A binder for this site has to cover a mostly nonpolar strand surface (isoleucine, methionine, alanine, proline) that is interrupted by arginines and by backbone groups still able to hydrogen-bond. Exposed tryptophans and a phenylalanine stand around its edges. The binder therefore needs greasy side chains that fit closely, with polar groups only where the target can answer them.

The target is a general stress protein from Nitriliruptoria, and the sequence shown may be one domain of it. The binder is an 86-residue minibinder. Structures and binding outcomes alike are computed, the outcomes being judged from the predicted interfaces; nothing here is measured.

Target sequence: MSDDARTLDEVLEGERIAMLVTPDQRARPMAILDHEGVRLWFLTNRGAEWVDELATPTPMTVAISDPQDATFVSLTGTARTSSDRALIGRLWSPSLEAWFDGPDDPDVVALEVEVIEGEYWDGPGTGVGRTLRGLAGALTGEGRRTMGEQGDVTT

Starting binder, the first working design: SEEERFKAWFISMLKNPALTEEQKAKIFLAYLAFLQKGSPIPPPADFDYDPKDLDIDSPATAKTLAKNMGISEEKAKELLEKAKKQ

Co-folded model of the target and the binder:
């Protein structure tokens, strides 16, 4: 039974956009620029008022809906910003030139969400959510890695 | 169209069983902000809004939320007013 549960990377495969819900209870759609293991990455403007609240790690909900595949996900984790230019360069997409002067624009910051717990529904006809496998939350207890070999998952 | 697909995706959050009623109402406020601002698709990385500035009084607004959440229009109106005040 537990071997059938999907990891974060598996449920995020092919998903390009998420809804972020911050502690101020405002929601924002944001493009998922990368994911690996228990982490998701976005880029945003460090000058935005809501981003100032992320100066310290902050609780965040990340929601994904893919009604075509009947896939629904809710992730709970902590968010923080990073001005690491190597990271920002790796995340950079040319579409962001509409808002920024390039990956070296000082207003660009990475937003990193480290996922602690997550539930998902996949496939029609299921009325019960399943817990994501391999997360740091006490629900699984396994601490198994799904992608990447960096030792940053905790249980 | 790309616009209709994005709007459908946005609305699909109201049917996401992993979300609470309160989260769905907050997401619906974000949807109204997106529509009222006339934002590009997808919205910019620094998209933001003040919930207090949103117009939630149209009968169509509560009806749309109610339909997509599968709740009464009265309940939808209550959720919207609570979400706007937070």
């Amino acid at each position: 039974m537990s071997d059938d549960a999907r990891t974060l990377d598996e449920v995020l495969e092919g998903e390009r956009i998420a809804m972020l819900v911050t502690p101020d209870q405002r929601a924002r759609p944001m493009a998922i620029l990368d994911h690996e293991g228990v982490r998701l990455w976005f880029l945003t403007n460090r000058g935005a008022e809501w981003v100032d609240e992320l100066a310290t790690p902050t609780p965040m909900t990340v929601a994904i809906s893919d009604p075509q595949d009947a896939t629904f996900v809710s992730l709970t984790g902590t968010a923080r910003t990073s001005s690491d230019r190597a990271l920002i360069g790796r995340l950079w997409s040319p579409s962001l030139e509409a808002w920024f002067d390039g990956p070296d624009d000082p207003d660009v910051v990475a937003l990193e969400v480290e996922v602690i717990e997550g539930e998902y529904w996949d496939g029609p006809g299921t009325g019960v959510g399943r817990t994501l496998r391999g997360l740091a939350g006490a629900l699984t207890g396994e601490g198994r890695r799904t992608m990447g070999e960096q030792g940053d998952v905790t249980t | 169209s790309e616009e209709e697909r994005f709007k459908a995706w946005f609305i699909s959050m109201l049917k996401n069983p992993a979300l609470t009623e309160e989260q769905k109402a907050k997401i619906f406020l974000a949807y109204l902000a997106f529509l009222q601002k006339g934002s590009p698709i997808p919205p910019p990385a620094d998209f933001d809004y003040d919930p207090k500035d949103l117009d939630i009084d149209s009968p169509a607004t509560a009806k749309t939320l109610a339909k997509n959440m599968g709740i009464s229009e009265e309940k939808a109106k209550e959720l919207l007013e609570k979400a706007k005040k937070q």

Each question compares a variant with the working design of that moment.

**Variant 1: I27F**

I27 sits on the binder's helix 2 and packs against the target's M19, V21 and A27. What would you expect if I27F were applied to the binder and then tested against the target?

Prediction: expect much weaker binding. F27 keeps all three contacts and adds the target's A63, so the contact list alone does not explain the loss. Perhaps the larger ring fits poorly in a space that suits isoleucine. The working design stays as it is.

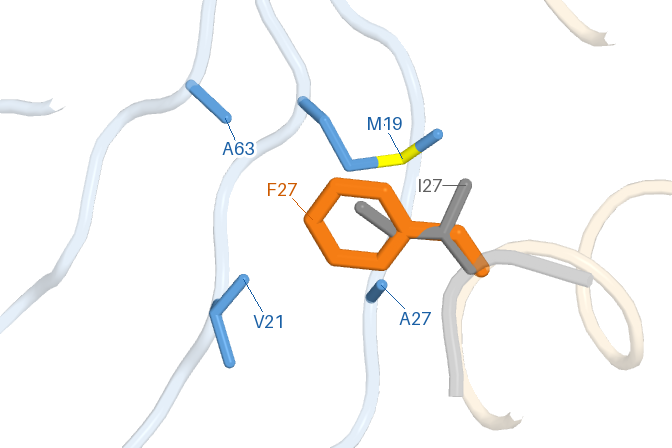
I27F, with the old side chain gray, the new one orange and the target's M19, V21, A27 and A63 blue. The close-ups each come from a single predicted structure, whose polar contacts are dashed; the description keeps to bonds found in a majority of the models.

**Variant 2: W9Q with K77E**

W9, on helix 1, packs on the target's I17, A18, M19 and P29, and its side chain hydrogen-bonds to the backbone of S65. K77, on helix 4, has no steady target contact. Characterise the binding outcome of W9Q and K77E together.

Prediction: strongly impaired binding. Q9 touches only the target's P67, while E77 still touches nothing. New contacts from Q23 to Q25 and from P43 to I17 do not make up the difference. Glutamine is probably too small and polar to replace tryptophan on this greasy patch, though the pair is not separated here. Neither mutation is kept.

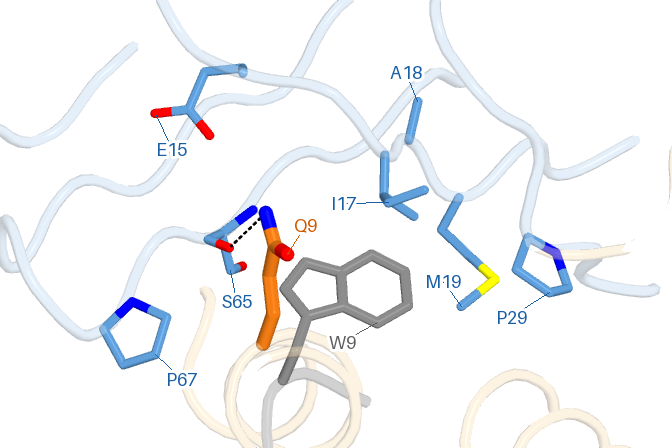
W9Q, with the target's E15, I17, A18, M19, P29, S65 and P67.

**Variant 3: W9R**

The same tryptophan, with the same contacts, is now replaced on its own. Might the W9R variant be expected to bind the target more poorly?

Prediction: yes, much poorer binding is expected. R9 reaches only the target's P67. Binder F34 gains contact with P29 as F47 loses it. A likely reason is that a charged side chain gains little from the nonpolar residues that tryptophan covers. W9 stays.

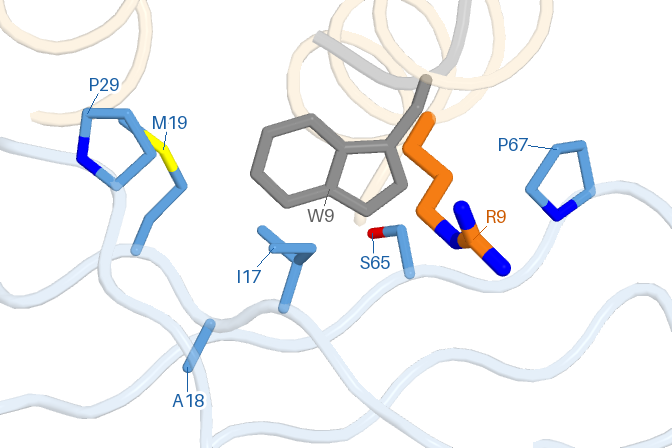
W9R, with the target's I17, A18, M19, P29, S65 and P67.

**Variant 4: D46E**

D46 lies in the binder's long loop, where its side chain hydrogen-bonds to the target's N45 and packs on it. Can D46E be regarded as beneficial for engagement of the target?

Prediction: no, it is inconsequential. E46 still packs on N45 but loses the hydrogen bond. The charge is unchanged, and that bond probably contributes little. The working design keeps D46.

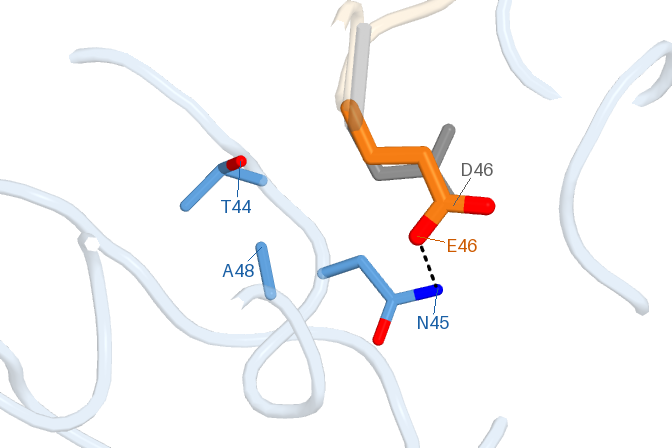
D46E, with the target's T44, N45 and A48.

**Variant 5: K26E with Y49F**

K26, on helix 2, packs on the target's Q25. Y49, in the loop, packs on R26 and pairs with it through its backbone, while its side chain hydrogen-bonds to the backbone of A27. Does the variant carrying K26E and Y49F bind the target less well than the working design?

Prediction: yes, far less well. The model finds no dependable placement, so new contacts cannot be read. Phenylalanine lacks the hydroxyl that tyrosine uses for its side-chain bond, and K26E reverses a charge; either could contribute. Both mutations are dropped.

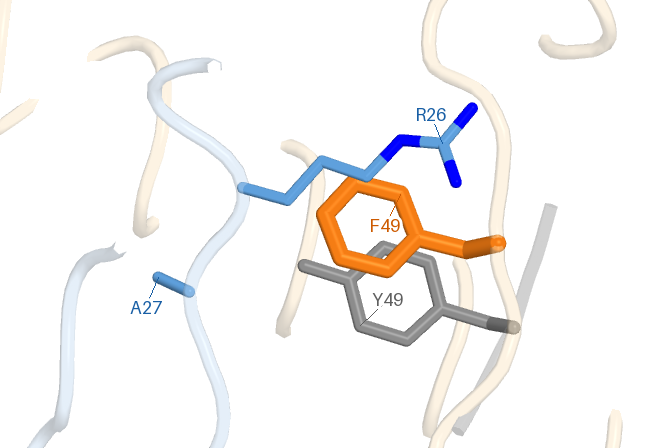
Y49F, with the target's R26 and A27.

**Variant 6: F47V**

F47, also in the loop, packs on the target's R28 and P29. What would you expect if F47V were applied to the binder and then tested against the target?

Prediction: expect much weaker binding. The variant's placement is too uncertain to give contacts. Valine is smaller and has no aromatic ring, so it probably covers arginine and proline less well. F47 remains.

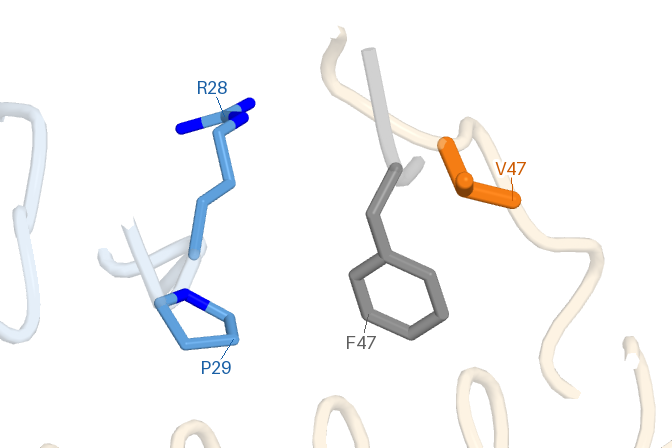
F47V, with the target's R28 and P29.

**Variant 7: A18G**

A18 sits in the loop after helix 1, and its methyl group packs on the target's S74 and W121. Characterise the binding outcome of A18G.

Prediction: improved binding. G18 gives up those packing contacts, but its backbone now hydrogen-bonds to S74, and binder K15 comes to rest on F72. Having no side chain may let the loop approach more closely. A18G is carried forward into the working design.

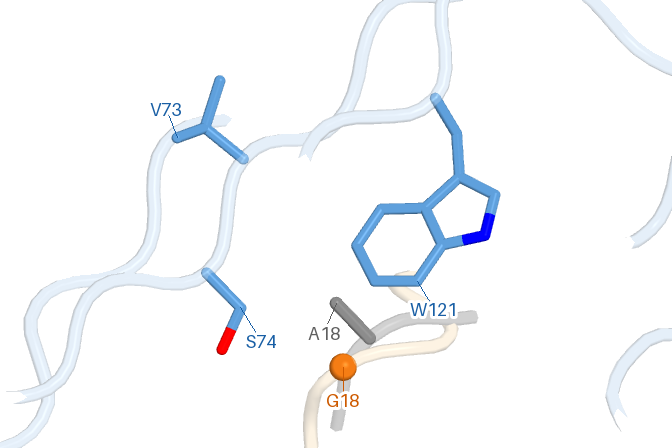
A18G, with the target's V73, S74 and W121.

**Variant 8: K37Q with P40K**

K37, on helix 2, and P40, in the loop that follows, both lack steady target contacts. Might the variant with K37Q and P40K be expected to bind the target more poorly?

Prediction: no; it should bind better. Q37 and K40 still make no steady contact, though binder A45 now packs on the target's W99. The contacts do not explain how the mutations would cause this, or which one matters. Both are carried forward, joining A18G.

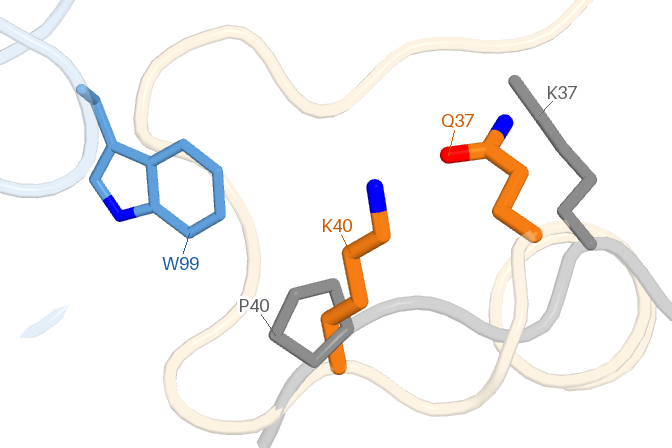
K37Q and P40K, with the target's W99.

**Variant 9: K26I with P43L**

K26 packs on the target's Q25, and P43, in the loop, packs on P29. Can K26I and P43L together be regarded as beneficial for engagement of the target?

Prediction: no, they are strongly detrimental. No reliable placement emerges. Isoleucine removes a charge and leucine replaces a rigid residue with a flexible one, but the pair cannot be divided into separate effects. The working design is unchanged.

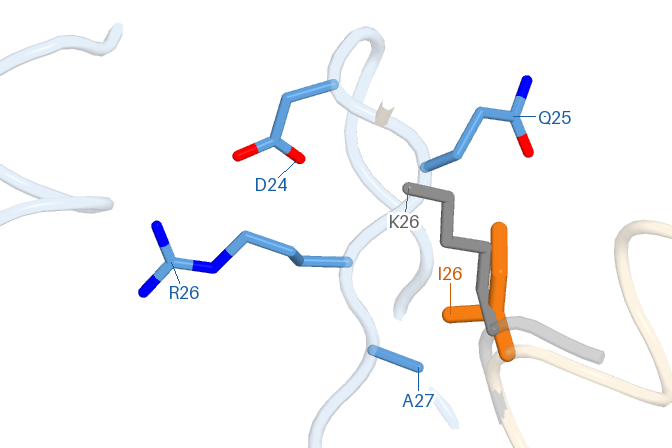
K26I, laid onto the earlier design's pose, with the target's D24, Q25, R26 and A27.

**Variant 10: W9M with P43L**

W9 packs on the target's I17, A18, M19, P29 and S65 and hydrogen-bonds to the backbone of S65. P43 packs on P29. Does the variant carrying W9M and P43L bind the target less well than the working design?

Prediction: yes, less well. M9 retains only I17 and M19, and L43 moves to W99. Binder A8 gains P67 and N16 bonds to S65, but A45 loses W99 and F47 loses R28. Methionine is nonpolar, yet it lacks tryptophan's breadth and its hydrogen-bonding group, a plausible part of the loss. Both mutations are set aside.

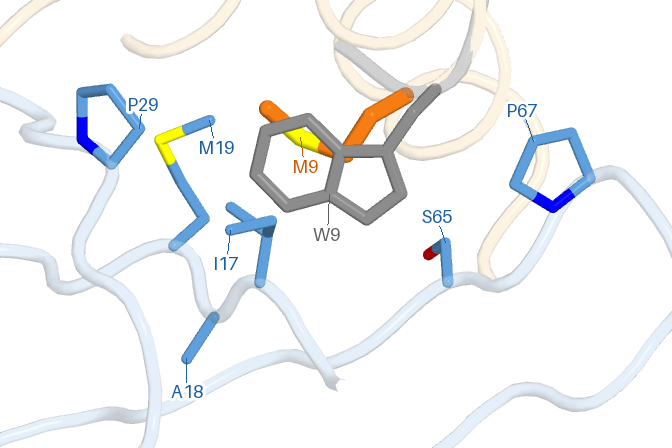
W9M, with the target's I17, A18, M19, P29, S65 and P67.

**Variant 11: L19Y with P42E**

L19, in the loop before helix 2, packs on the target's A63. P42 only grazes W99. What would you expect if L19Y and P42E were applied to the binder and then tested against the target?

Prediction: expect much weaker binding. The modelled placement is not trustworthy enough to list contacts. Tyrosine may be too bulky beside A63, but P42E could share the blame. L19 and P42 stay.

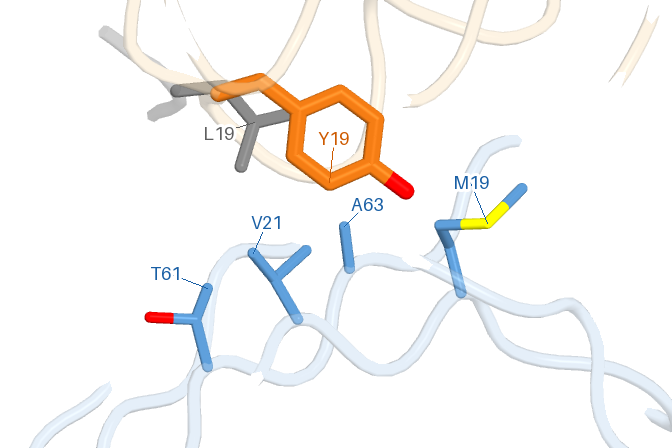
L19Y, laid onto the earlier design's pose, with the target's M19, V21, T61 and A63.

**Variant 12: I41V**

I41 is a loop residue with no steady target contact. Characterise the binding outcome of I41V.

Prediction: unchanged binding. V41 also makes no steady contact. The change trims a nonpolar side chain slightly, away from the target, so a small effect is unsurprising. I41 is kept.

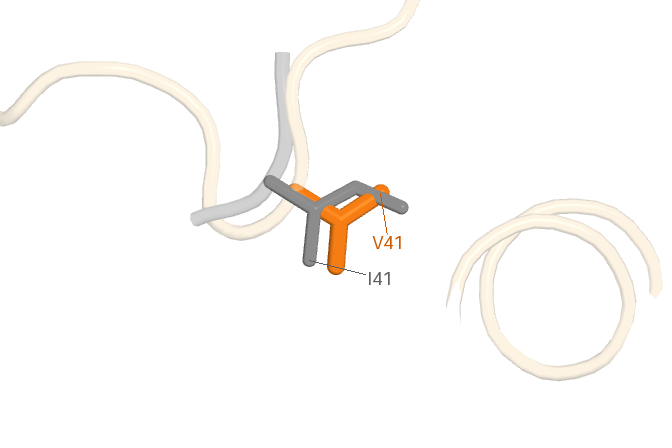
I41V, with no target residue close enough to be drawn.

**Variant 13: M13S with L19V**

M13, on helix 1, packs on the target's M19, A63, I64 and S65. L19 packs on A63. Might the variant with M13S and L19V be expected to bind the target more poorly?

Prediction: yes, much poorer binding is expected. The new arrangement is too unsure to describe. Both replacements are smaller, and serine is also polar, so lost nonpolar cover is a reasonable suspicion. The shares of the two remain unknown, and neither is adopted.

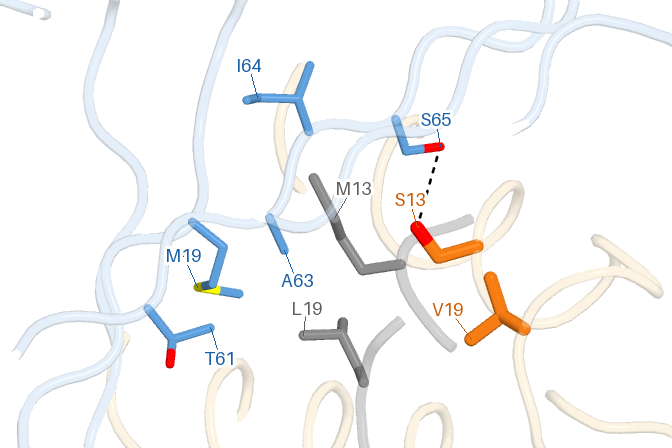
M13S and L19V, with the target's M19, T61, A63, I64 and S65.

**Variant 14: G18Q with P43V**

G18 hydrogen-bonds to the target's S74 through its backbone, and P43 packs on P29. Can G18Q and P43V together be regarded as beneficial for engagement of the target?

Prediction: no, they are strongly detrimental. The model gives no firm placement for either new residue. Glutamine puts a long side chain where there was none, which may crowd the loop, although P43V may also contribute. G18 and P43 stay.

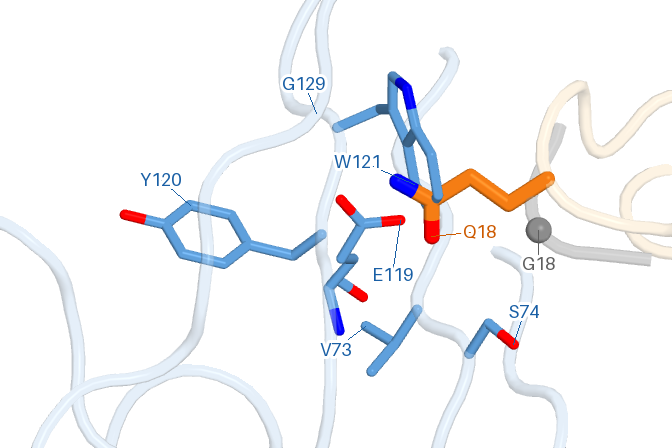
G18Q, laid onto the earlier design's pose, with the target's V73, S74, E119, Y120, W121 and G129.

**Variant 15: D46N**

In the current working design, D46 makes only slight contact with the target's N45. Does the D46N variant bind the target less well than the working design?

Prediction: no, just as well. N46 packs on N45 more fully, without a gain. Removing the negative charge seems to matter little here. D46 is retained.

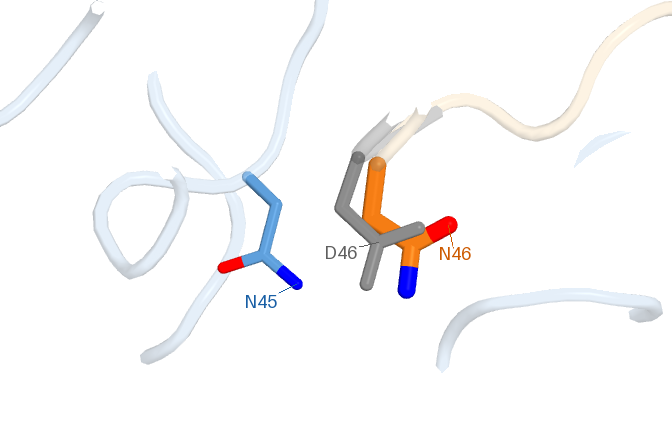
D46N, with the target's N45.

**Variant 16: K15N with A45E**

K15, on helix 1, packs on the target's F72. A45, in the loop, hydrogen-bonds to T44 through its backbone and packs on W99 and F100. What would you expect if K15N and A45E were applied to the binder and then tested against the target?

Prediction: expect much weaker binding. N15 scarcely meets F72. The binder's E45 packs on the target's N45 and F100 but loses T44 and W99. Elsewhere, Q23 loses its bond to T61, and I27 loses V21 and A27. A charged side chain probably suits this aromatic edge less well than a small methyl, though K15N may contribute too. Neither mutation is kept.

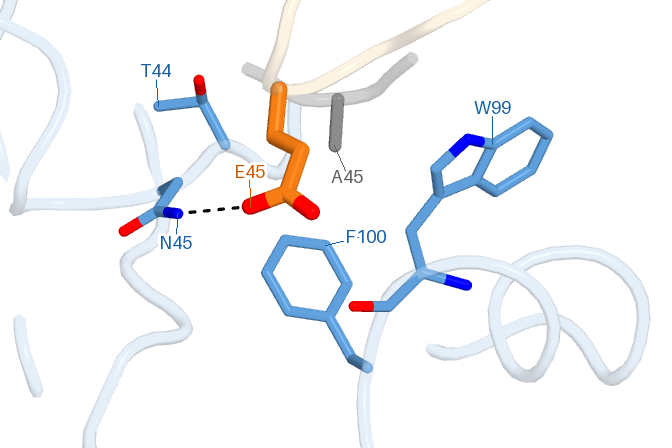
A45E, with the target's T44, N45, W99 and F100.

**The resulting design**

The best design overall is the starting binder with A18G, K37Q and P40K. It is predicted to bind better than the start, and its modelled interface is confident.

Final binder: SEEERFKAWFISMLKNPGLTEEQKAKIFLAYLAFLQQGSKIPPPADFDYDPKDLDIDSPATAKTLAKNMGISEEKAKELLEKAKKQ

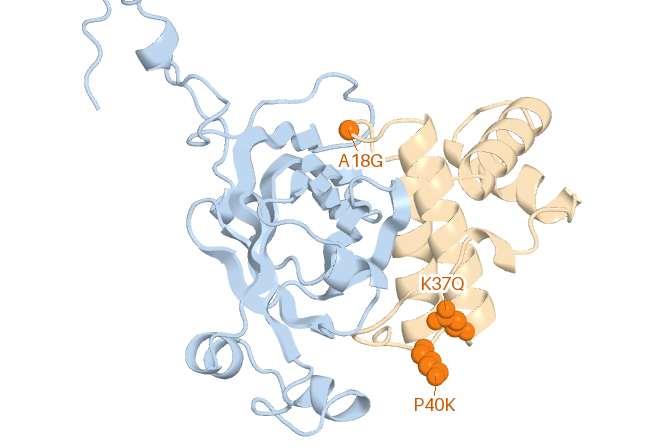
The whole final complex, target pale blue and binder pale orange, with the side chains that differ from the start as orange spheres.

**What this target wants from a binder**

The predictions favor a nonpolar core on helices 1 and 2. Position 9 wants a broad aromatic that can also hydrogen-bond: arginine alone fails there, and glutamine and methionine fail in company with other mutations. Position 27 wants isoleucine rather than a larger ring. M13 and L19 seem to want to stay nonpolar and close to their present size, but every test of them is paired.

In the loops, F47 should stay aromatic over the target's R28 and P29. Position 18 favors glycine, whose backbone meets S74; a long side chain there looks risky. P43 is best left alone, as is A45 beside W99 and F100, with the caution that neither is tested singly. The same doubt covers K15, K26 and Y49. D48, never varied, forms a salt bridge with the target's R26, a sensible use of negative charge.

Position 46 tolerates D, E or N, and position 41 accepts valine, so neither looks like a place to seek large gains. K37Q and P40K help as a pair, for reasons the contacts do not show. Above all, the predictions advise against putting polar or charged groups on the greasy strands, and against assuming that a bigger side chain, or one more contact, means tighter binding.